# Fitting a nanobody to the helices and loops of a UPF0235 protein

A protein surface that mixes greasy side chains with charged and polar ones poses an awkward chemical problem. Covering a leucine is usually favorable, but covering the glutamine or arginine next to it strips away water whose hydrogen bonds need replacing. The site considered here, on the UPF0235 protein AMJ37_00780 from Chloroflexota, is such a mixture.

Target sequence: MIERHANITVQVQPNARHSQALGFEDGILHVKIAAPPVKGKANRELVKFLSQLLGVSKGSITIERGLTGRRKVIAIAGLDRDQIIECIKRLGA

The binder is a nanobody, a single antibody domain whose framework carries three variable loops, CDR1, CDR2 and CDR3.

Starting sequence: QVQLVESGGGVVQPGRSLRLSCAASGFTESSLWMGWYRQAPGKQRELVASILGIDGHANYADSVKGRFTISRDNSKNTMYLQMNSLKPEDTAVYYCATTEVDLSWGIVKFHWGQGTQVTVSS

Every structure and outcome here is a computed prediction, and none rests on a binding measurement. Each candidate is made from the parent sequence, meaning the best design so far, and is compared with it. Residues are numbered sequentially along each chain, without an antibody numbering scheme.

## CDR2 beside target Gln83

What does p.Asp55Tyr do in CDR2?

Prediction: The candidate ranks far lower. The parent's Asp55 forms a salt bridge with target Arg4 and a hydrogen bond with target Gln83. Tyrosine removes the charge and adds a bulky ring, either of which could matter, but the variant cannot be placed reliably on the target.

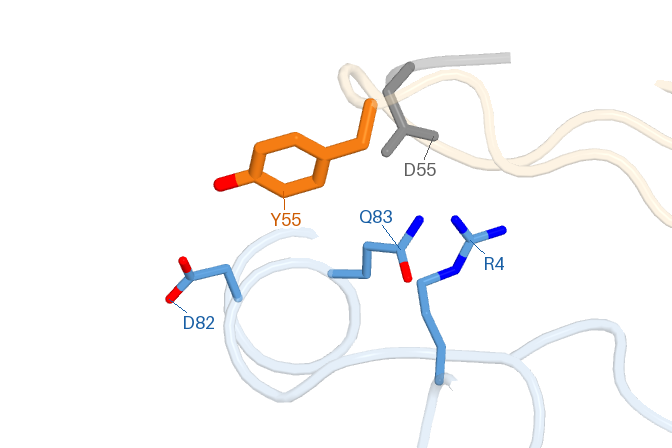
Close-up of p.Asp55Tyr, with the old side chain in gray, the new one in orange, and target Arg4, Asp82 and Gln83 in blue. The close-ups each come from a single predicted structure, whose polar contacts are dashed; only those that persist from model to model count as bonds in the text.

How does p.Asp55Glu fare at the same position?

Prediction: It also comes out far behind. Glutamate keeps the charge and adds one methylene group, yet no dependable binding arrangement emerges. In this parent sequence, negative charge alone seems insufficient, and the reach to target Arg4 and Gln83 may matter too.

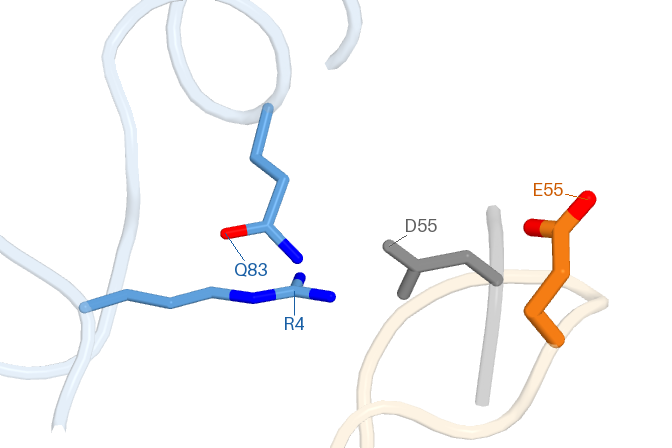
The p.Asp55Glu variant laid onto the parent's pose, with target Arg4 and Gln83.

What follows from p.Leu52Tyr, nearby in CDR2?

Prediction: The mutation is predicted to be very damaging. Leu52 rests against target Leu79 and Gln83, whereas the tyrosine variant's placement is uncertain. A longer, rigid side chain with a polar tip may fit poorly into the space leucine occupies.

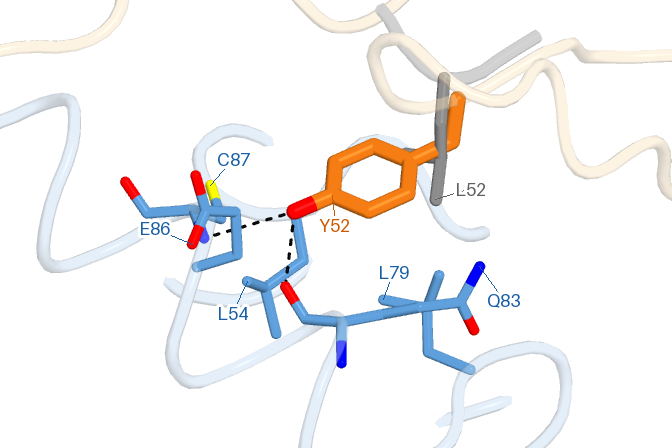
The p.Leu52Tyr mutation among target Leu54, Leu79, Gln83, Glu86 and Cys87.

## The loops along the target's helices

What happens when p.Gly53Leu in CDR2 accompanies p.Thr99Asn in CDR3?

Prediction: This candidate ranks far higher and becomes the parent sequence. Thr99 only grazes target Gln52, while Asn99 hydrogen-bonds to the backbone of target Gln52 and Leu53. At binder position 53, glycine's faint contact with target Arg90 gives way to a leucine with no consistent partner.

Elsewhere, binder Leu52, Leu103 and Val108 gain contacts with target Cys87, Leu91 and Gln52, respectively. Binder Ile54 leaves target Gln83, and the salt bridges from Asp55 to target Arg4 and from Lys65 to target Glu3 disappear. An amide that satisfies exposed backbone groups is a plausible source of the gain, but the two mutations cannot be credited separately.

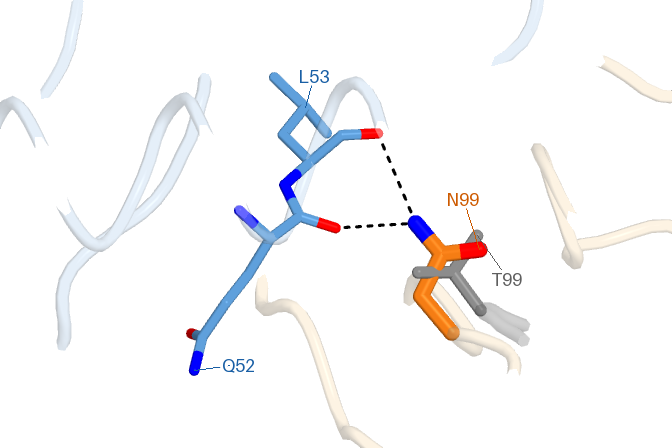
Close-up of p.Thr99Asn with target Gln52 and Leu53.

How does the pairing of p.Asp55Asn in CDR2 and p.Leu103Val in CDR3 compare?

Prediction: The pair is predicted to bind more weakly. Asn55 lacks aspartate's hydrogen bond to target Gln83 and only brushes that residue and Glu86. The shorter Val103 loses leucine's contact with target Leu91, and binder Leu52 parts from target Gln83. Either mutation, or both, could be responsible.

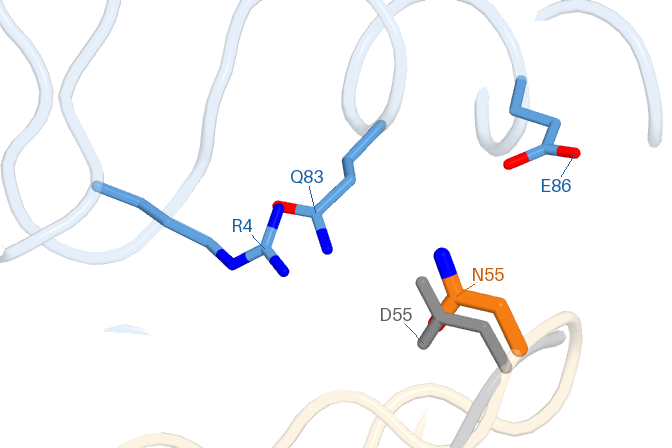
The p.Asp55Asn mutation beside target Arg4, Gln83 and Glu86.

What does p.Asp55Glu do in the current parent sequence?

Prediction: It ranks about level, so aspartate stays. Glu55 keeps the hydrogen bond to target Gln83 and also lies against it. Binder Lys65 regains its salt bridge with target Glu3, and Ile107 meets target Gln20. The same mutation is very damaging in the starting design, so perhaps length matters less once position 55 no longer pairs with target Arg4.

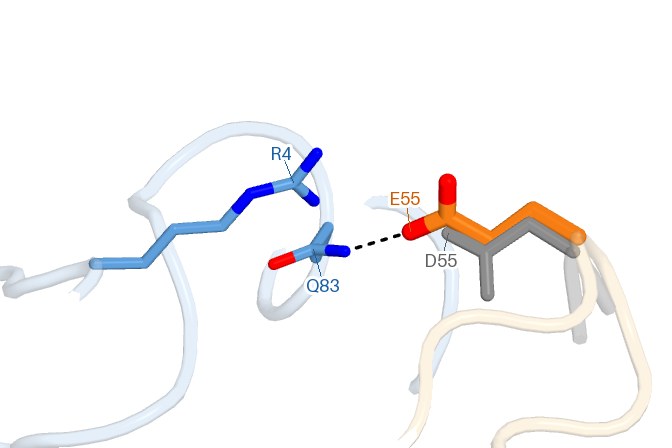
Close-up of p.Asp55Glu with target Arg4 and Gln83.

What is the effect of p.Leu32Asp in CDR1?

Prediction: The candidate comes out far behind. In this parent Leu32 touches target Leu53, while Asp32 contacts target Cys87 and forms a salt bridge with Arg90. Binder Lys65 and Leu103 gain contacts, but Leu52 loses target Cys87, Ile54 loses target Arg90, and Asn99 loses its bond to the target's Gln52 backbone. The new ion pair probably cannot repay these losses and the cost of drawing a carboxylate out of water.

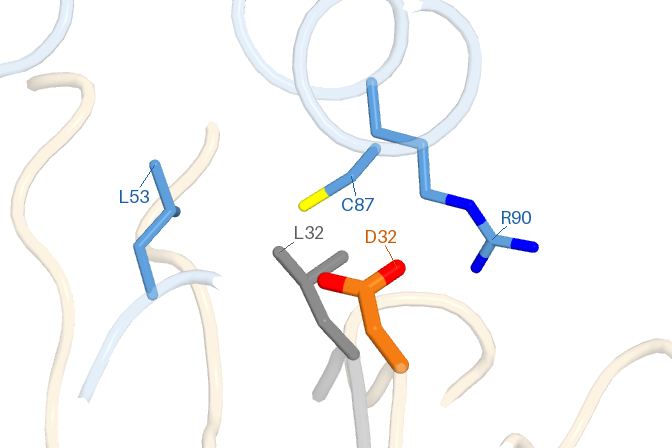
The p.Leu32Asp mutation with target Leu53, Cys87 and Arg90.

## The CDR3 side of the interface

Where does p.Leu103Tyr place the design?

Prediction: The mutation is tolerated, with no clear gain, and is not kept. Tyrosine lies against target Leu91 just as leucine does. Both offer a sizeable nonpolar surface, and the ring and hydroxyl appear to add little here.

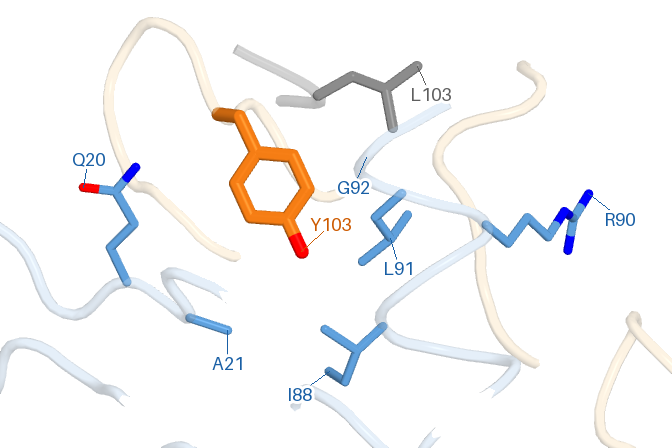
Close-up of p.Leu103Tyr with target Gln20, Ala21, Ile88, Arg90, Leu91 and Gly92.

What comes of p.Phe110Ile, further along CDR3?

Prediction: The candidate is predicted to bind more tightly and becomes the parent sequence. Both side chains contact target Gln52, and the new contacts appear elsewhere: framework Leu47 and CDR2 Ser50 close against target Gly55, and CDR2 Asn59 against target Val56. Replacing the ring with a smaller side chain may let this face of the nanobody settle closer.

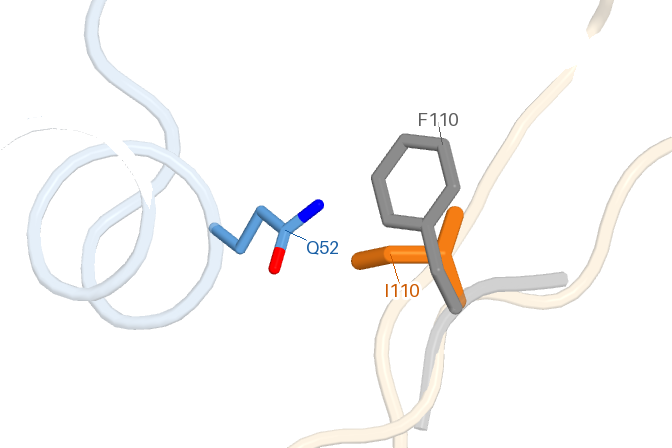
The p.Phe110Ile mutation next to target Gln52.

How does the loop respond to p.Trp105Arg?

Prediction: The ranking is essentially unchanged, and tryptophan stays. Either residue hydrogen-bonds to target Gln20 through its own backbone. That bond needs no particular side chain, which probably explains why an aromatic group and a charged one serve equally well.

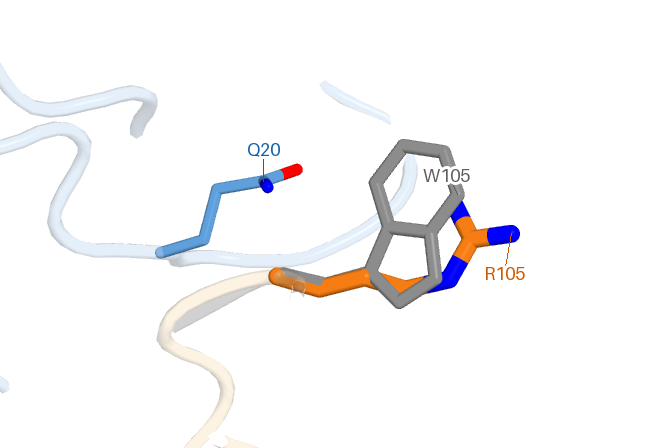
Close-up of p.Trp105Arg with target Gln20.

## CDR1 between target Gln52 and Arg90

What does p.Trp33Asp do in CDR1?

Prediction: It ranks far lower. Trp33 hydrogen-bonds to the backbone of target Gln52 and covers target Leu54 and Gly55. Aspartate has neither the broad ring nor its NH donor, a likely explanation, although the variant's modelled position is too uncertain to show what replaces those contacts.

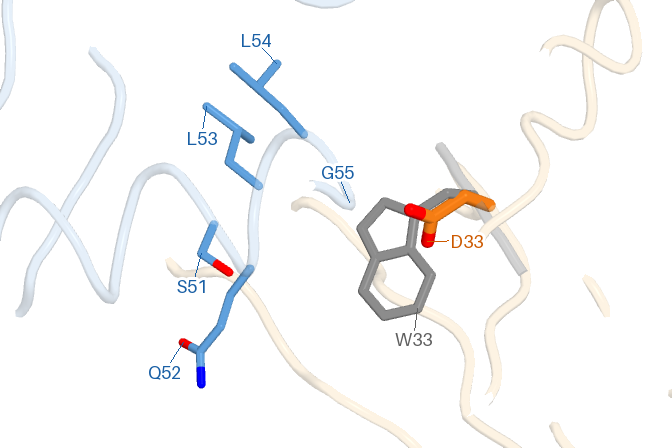
The p.Trp33Asp variant laid onto the parent's pose, with target Ser51 through Gly55.

How does p.Leu32Gln fare next door?

Prediction: It comes out about even and is not carried forward. Leu32 now touches target Cys87 and Arg90, and glutamine retains only the Cys87 contact. Some polarity is evidently acceptable, suggesting that aspartate's trouble in the earlier parent lies in its charge or shorter reach.

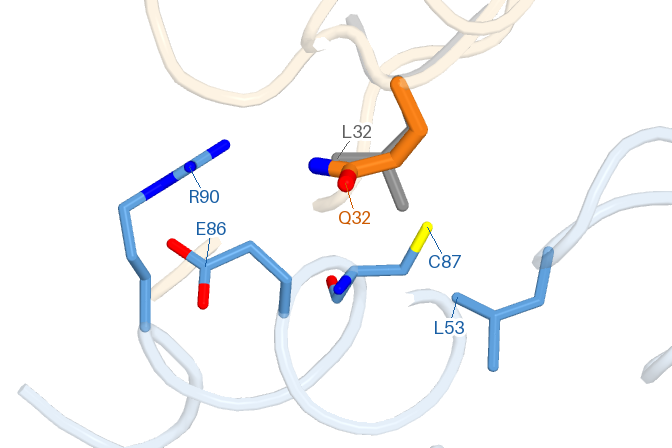
The p.Leu32Gln mutation among target Leu53, Glu86, Cys87 and Arg90.

What changes with p.Glu29Asp, also in CDR1?

Prediction: The mutation is tolerated, leaving the parent sequence in place. The backbone of Glu29 hydrogen-bonds to target Arg90, whereas Asp29 makes only glancing contact. That bond seems to contribute little overall.

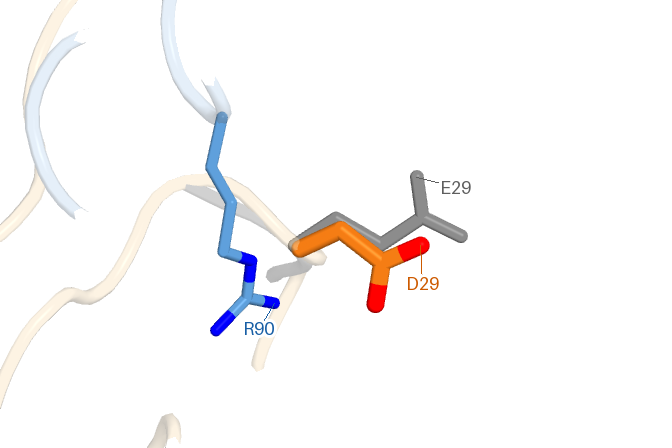
Close-up of p.Glu29Asp with target Arg90.

What is the effect of p.Ser31Asn in the same loop?

Prediction: It is predicted to be advantageous, and Asn31 joins the parent sequence. Serine and asparagine both merely skim target Arg90, but over in CDR3, Leu103 gains a backbone-to-backbone hydrogen bond with target Gly92. The local contacts do not explain the gain, though an indirect effect on loop shape is possible.

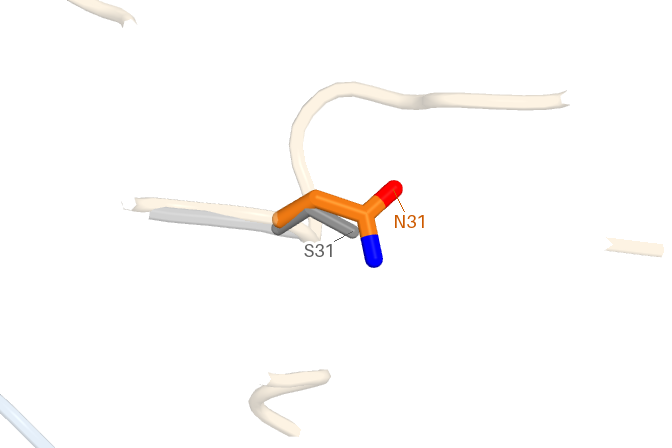
Close-up of p.Ser31Asn, with no target residue near enough to be drawn.

## Contacts around target Gln20 and Glu86

How does p.Ile107Glu compare in CDR3?

Prediction: It ranks alongside the parent and is not adopted. Glutamate keeps isoleucine's contacts with target His18 and Gln20, perhaps using its methylene groups while its charge stays in water. The bond between binder Leu103 and target Gly92 disappears without evident cost, a reason not to lean on it to explain the previous gain.

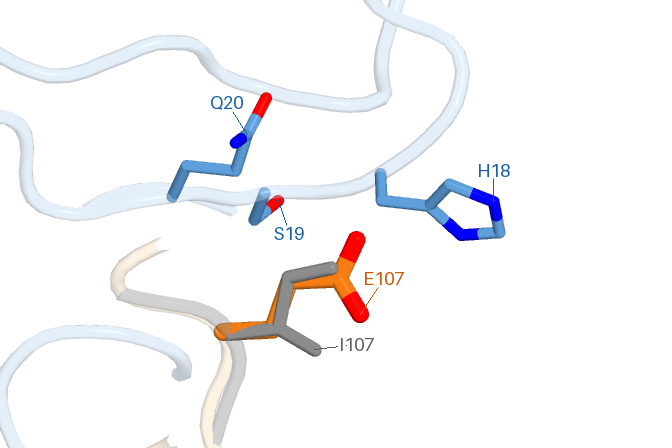
The p.Ile107Glu mutation beside target His18, Ser19 and Gln20.

What happens when CDR3 takes both p.Trp105Leu and p.Ile110Gln?

Prediction: The pair comes out neither ahead nor behind, so the parent stands. Leu105 preserves the backbone hydrogen bond to target Gln20, and Gln110 still meets target Gln52, although binder Val101 loses target Leu53. Unless the mutations offset each other, isoleucine's advantage over phenylalanine at 110 may owe more to losing the ring than to being nonpolar.

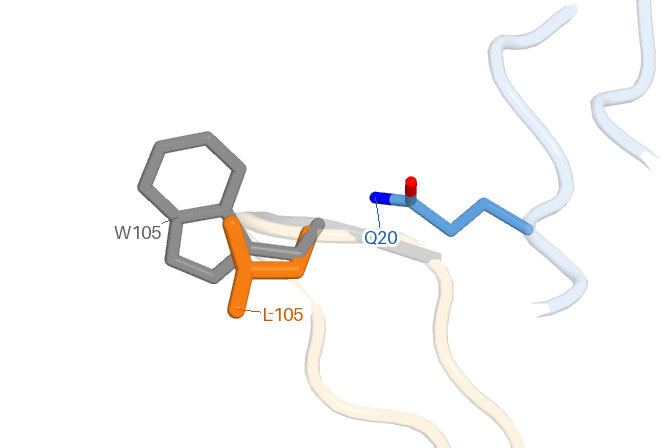
Close-up of p.Trp105Leu with target Gln20.

Where does p.Ile54Leu in CDR2 leave the design?

Prediction: The ranking holds steady, and isoleucine is retained. Both isomers rest against target Glu86, so this contact seems insensitive to where the side chain branches.

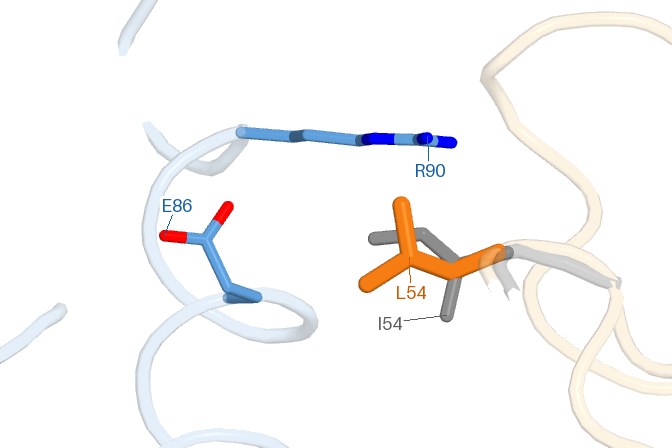
The p.Ile54Leu mutation with target Glu86 and Arg90.

## The target backbone from Gln52 to Gly55

What follows from combining p.Trp33Tyr in CDR1 with p.Asn99Ile in CDR3?

Prediction: The candidate is predicted to bind far more weakly. Tyr33 reproduces tryptophan's hydrogen bond to the target's Gln52 backbone and its contacts with Gln52, Leu54 and Gly55. Ile99, with no polar side-chain group, loses asparagine's bonds to the backbone of target Gln52 and Leu53. Binder Leu52, Val101 and Leu103 also lose interactions with target Leu79, Leu53 and Gly92, respectively. The contacts point toward position 99, but a cost from tyrosine cannot be excluded.

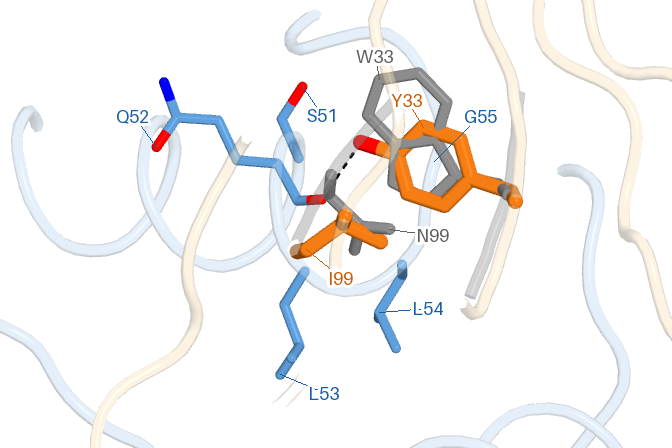
Close-up of p.Trp33Tyr and p.Asn99Ile with target Ser51 through Gly55.

How does p.Trp33Ser fare on its own?

Prediction: It comes out far behind. Serine scarcely reaches target Gly55 and gives up tryptophan's hydrogen bond and broad coverage. Binder Leu47 and Ser50 also lose their packing against target Gly55, and Asn59 its bond to the target's Gly78 backbone. The large ring may help seat these other residues as well as making its own contacts.

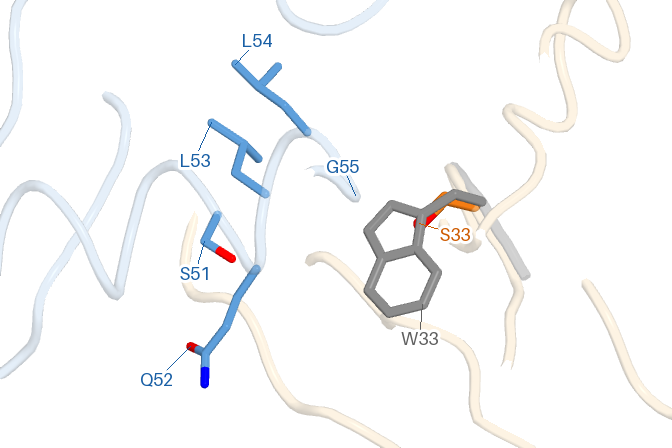
The p.Trp33Ser mutation with target Ser51 through Gly55.

## The interface as a whole

The best design carries p.Ser31Asn, p.Gly53Leu, p.Thr99Asn and p.Phe110Ile. It ranks far higher than the starting sequence, and its interface is predicted with confidence.

Final sequence: QVQLVESGGGVVQPGRSLRLSCAASGFTESNLWMGWYRQAPGKQRELVASILLIDGHANYADSVKGRFTISRDNSKNTMYLQMNSLKPEDTAVYYCATNEVDLSWGIVKIHWGQGTQVTVSS

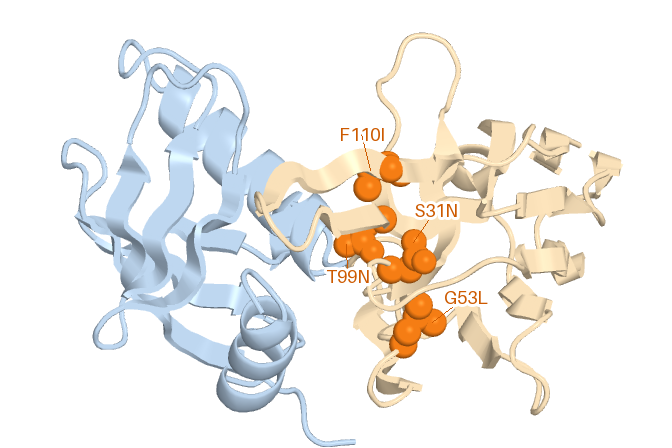
The whole final complex, with the target in pale blue, the binder in pale orange and the side chains that differ from the start as orange spheres.

Above all, the predictions favor a binder that covers the target's Gln52 to Gly55 stretch and hydrogen-bonds to its backbone. That means a large aromatic donor at binder position 33, with tryptophan the best supported, and asparagine at 99, whose benefit is seen together with leucine at binder position 53. Isoleucine is preferred to phenylalanine at 110, and asparagine to serine at 31, the latter for unclear reasons.

Around target Leu79 and Gln83, the predictions favor leucine at binder position 52 and a carboxylate at 55, where aspartate is the safer choice across parents. Leucine or tyrosine at 103 can reach target Leu91. Binder positions 29, 54, 105 and 107 accept the replacements tried, and 32 accepts neutral glutamine.

The changes to avoid are small residues at binder position 33, tyrosine at 52 or 55, and aspartate at 32, even though it offers a salt bridge. On this surface, the predictions favor close fit and satisfied backbone groups over additional charge pairs.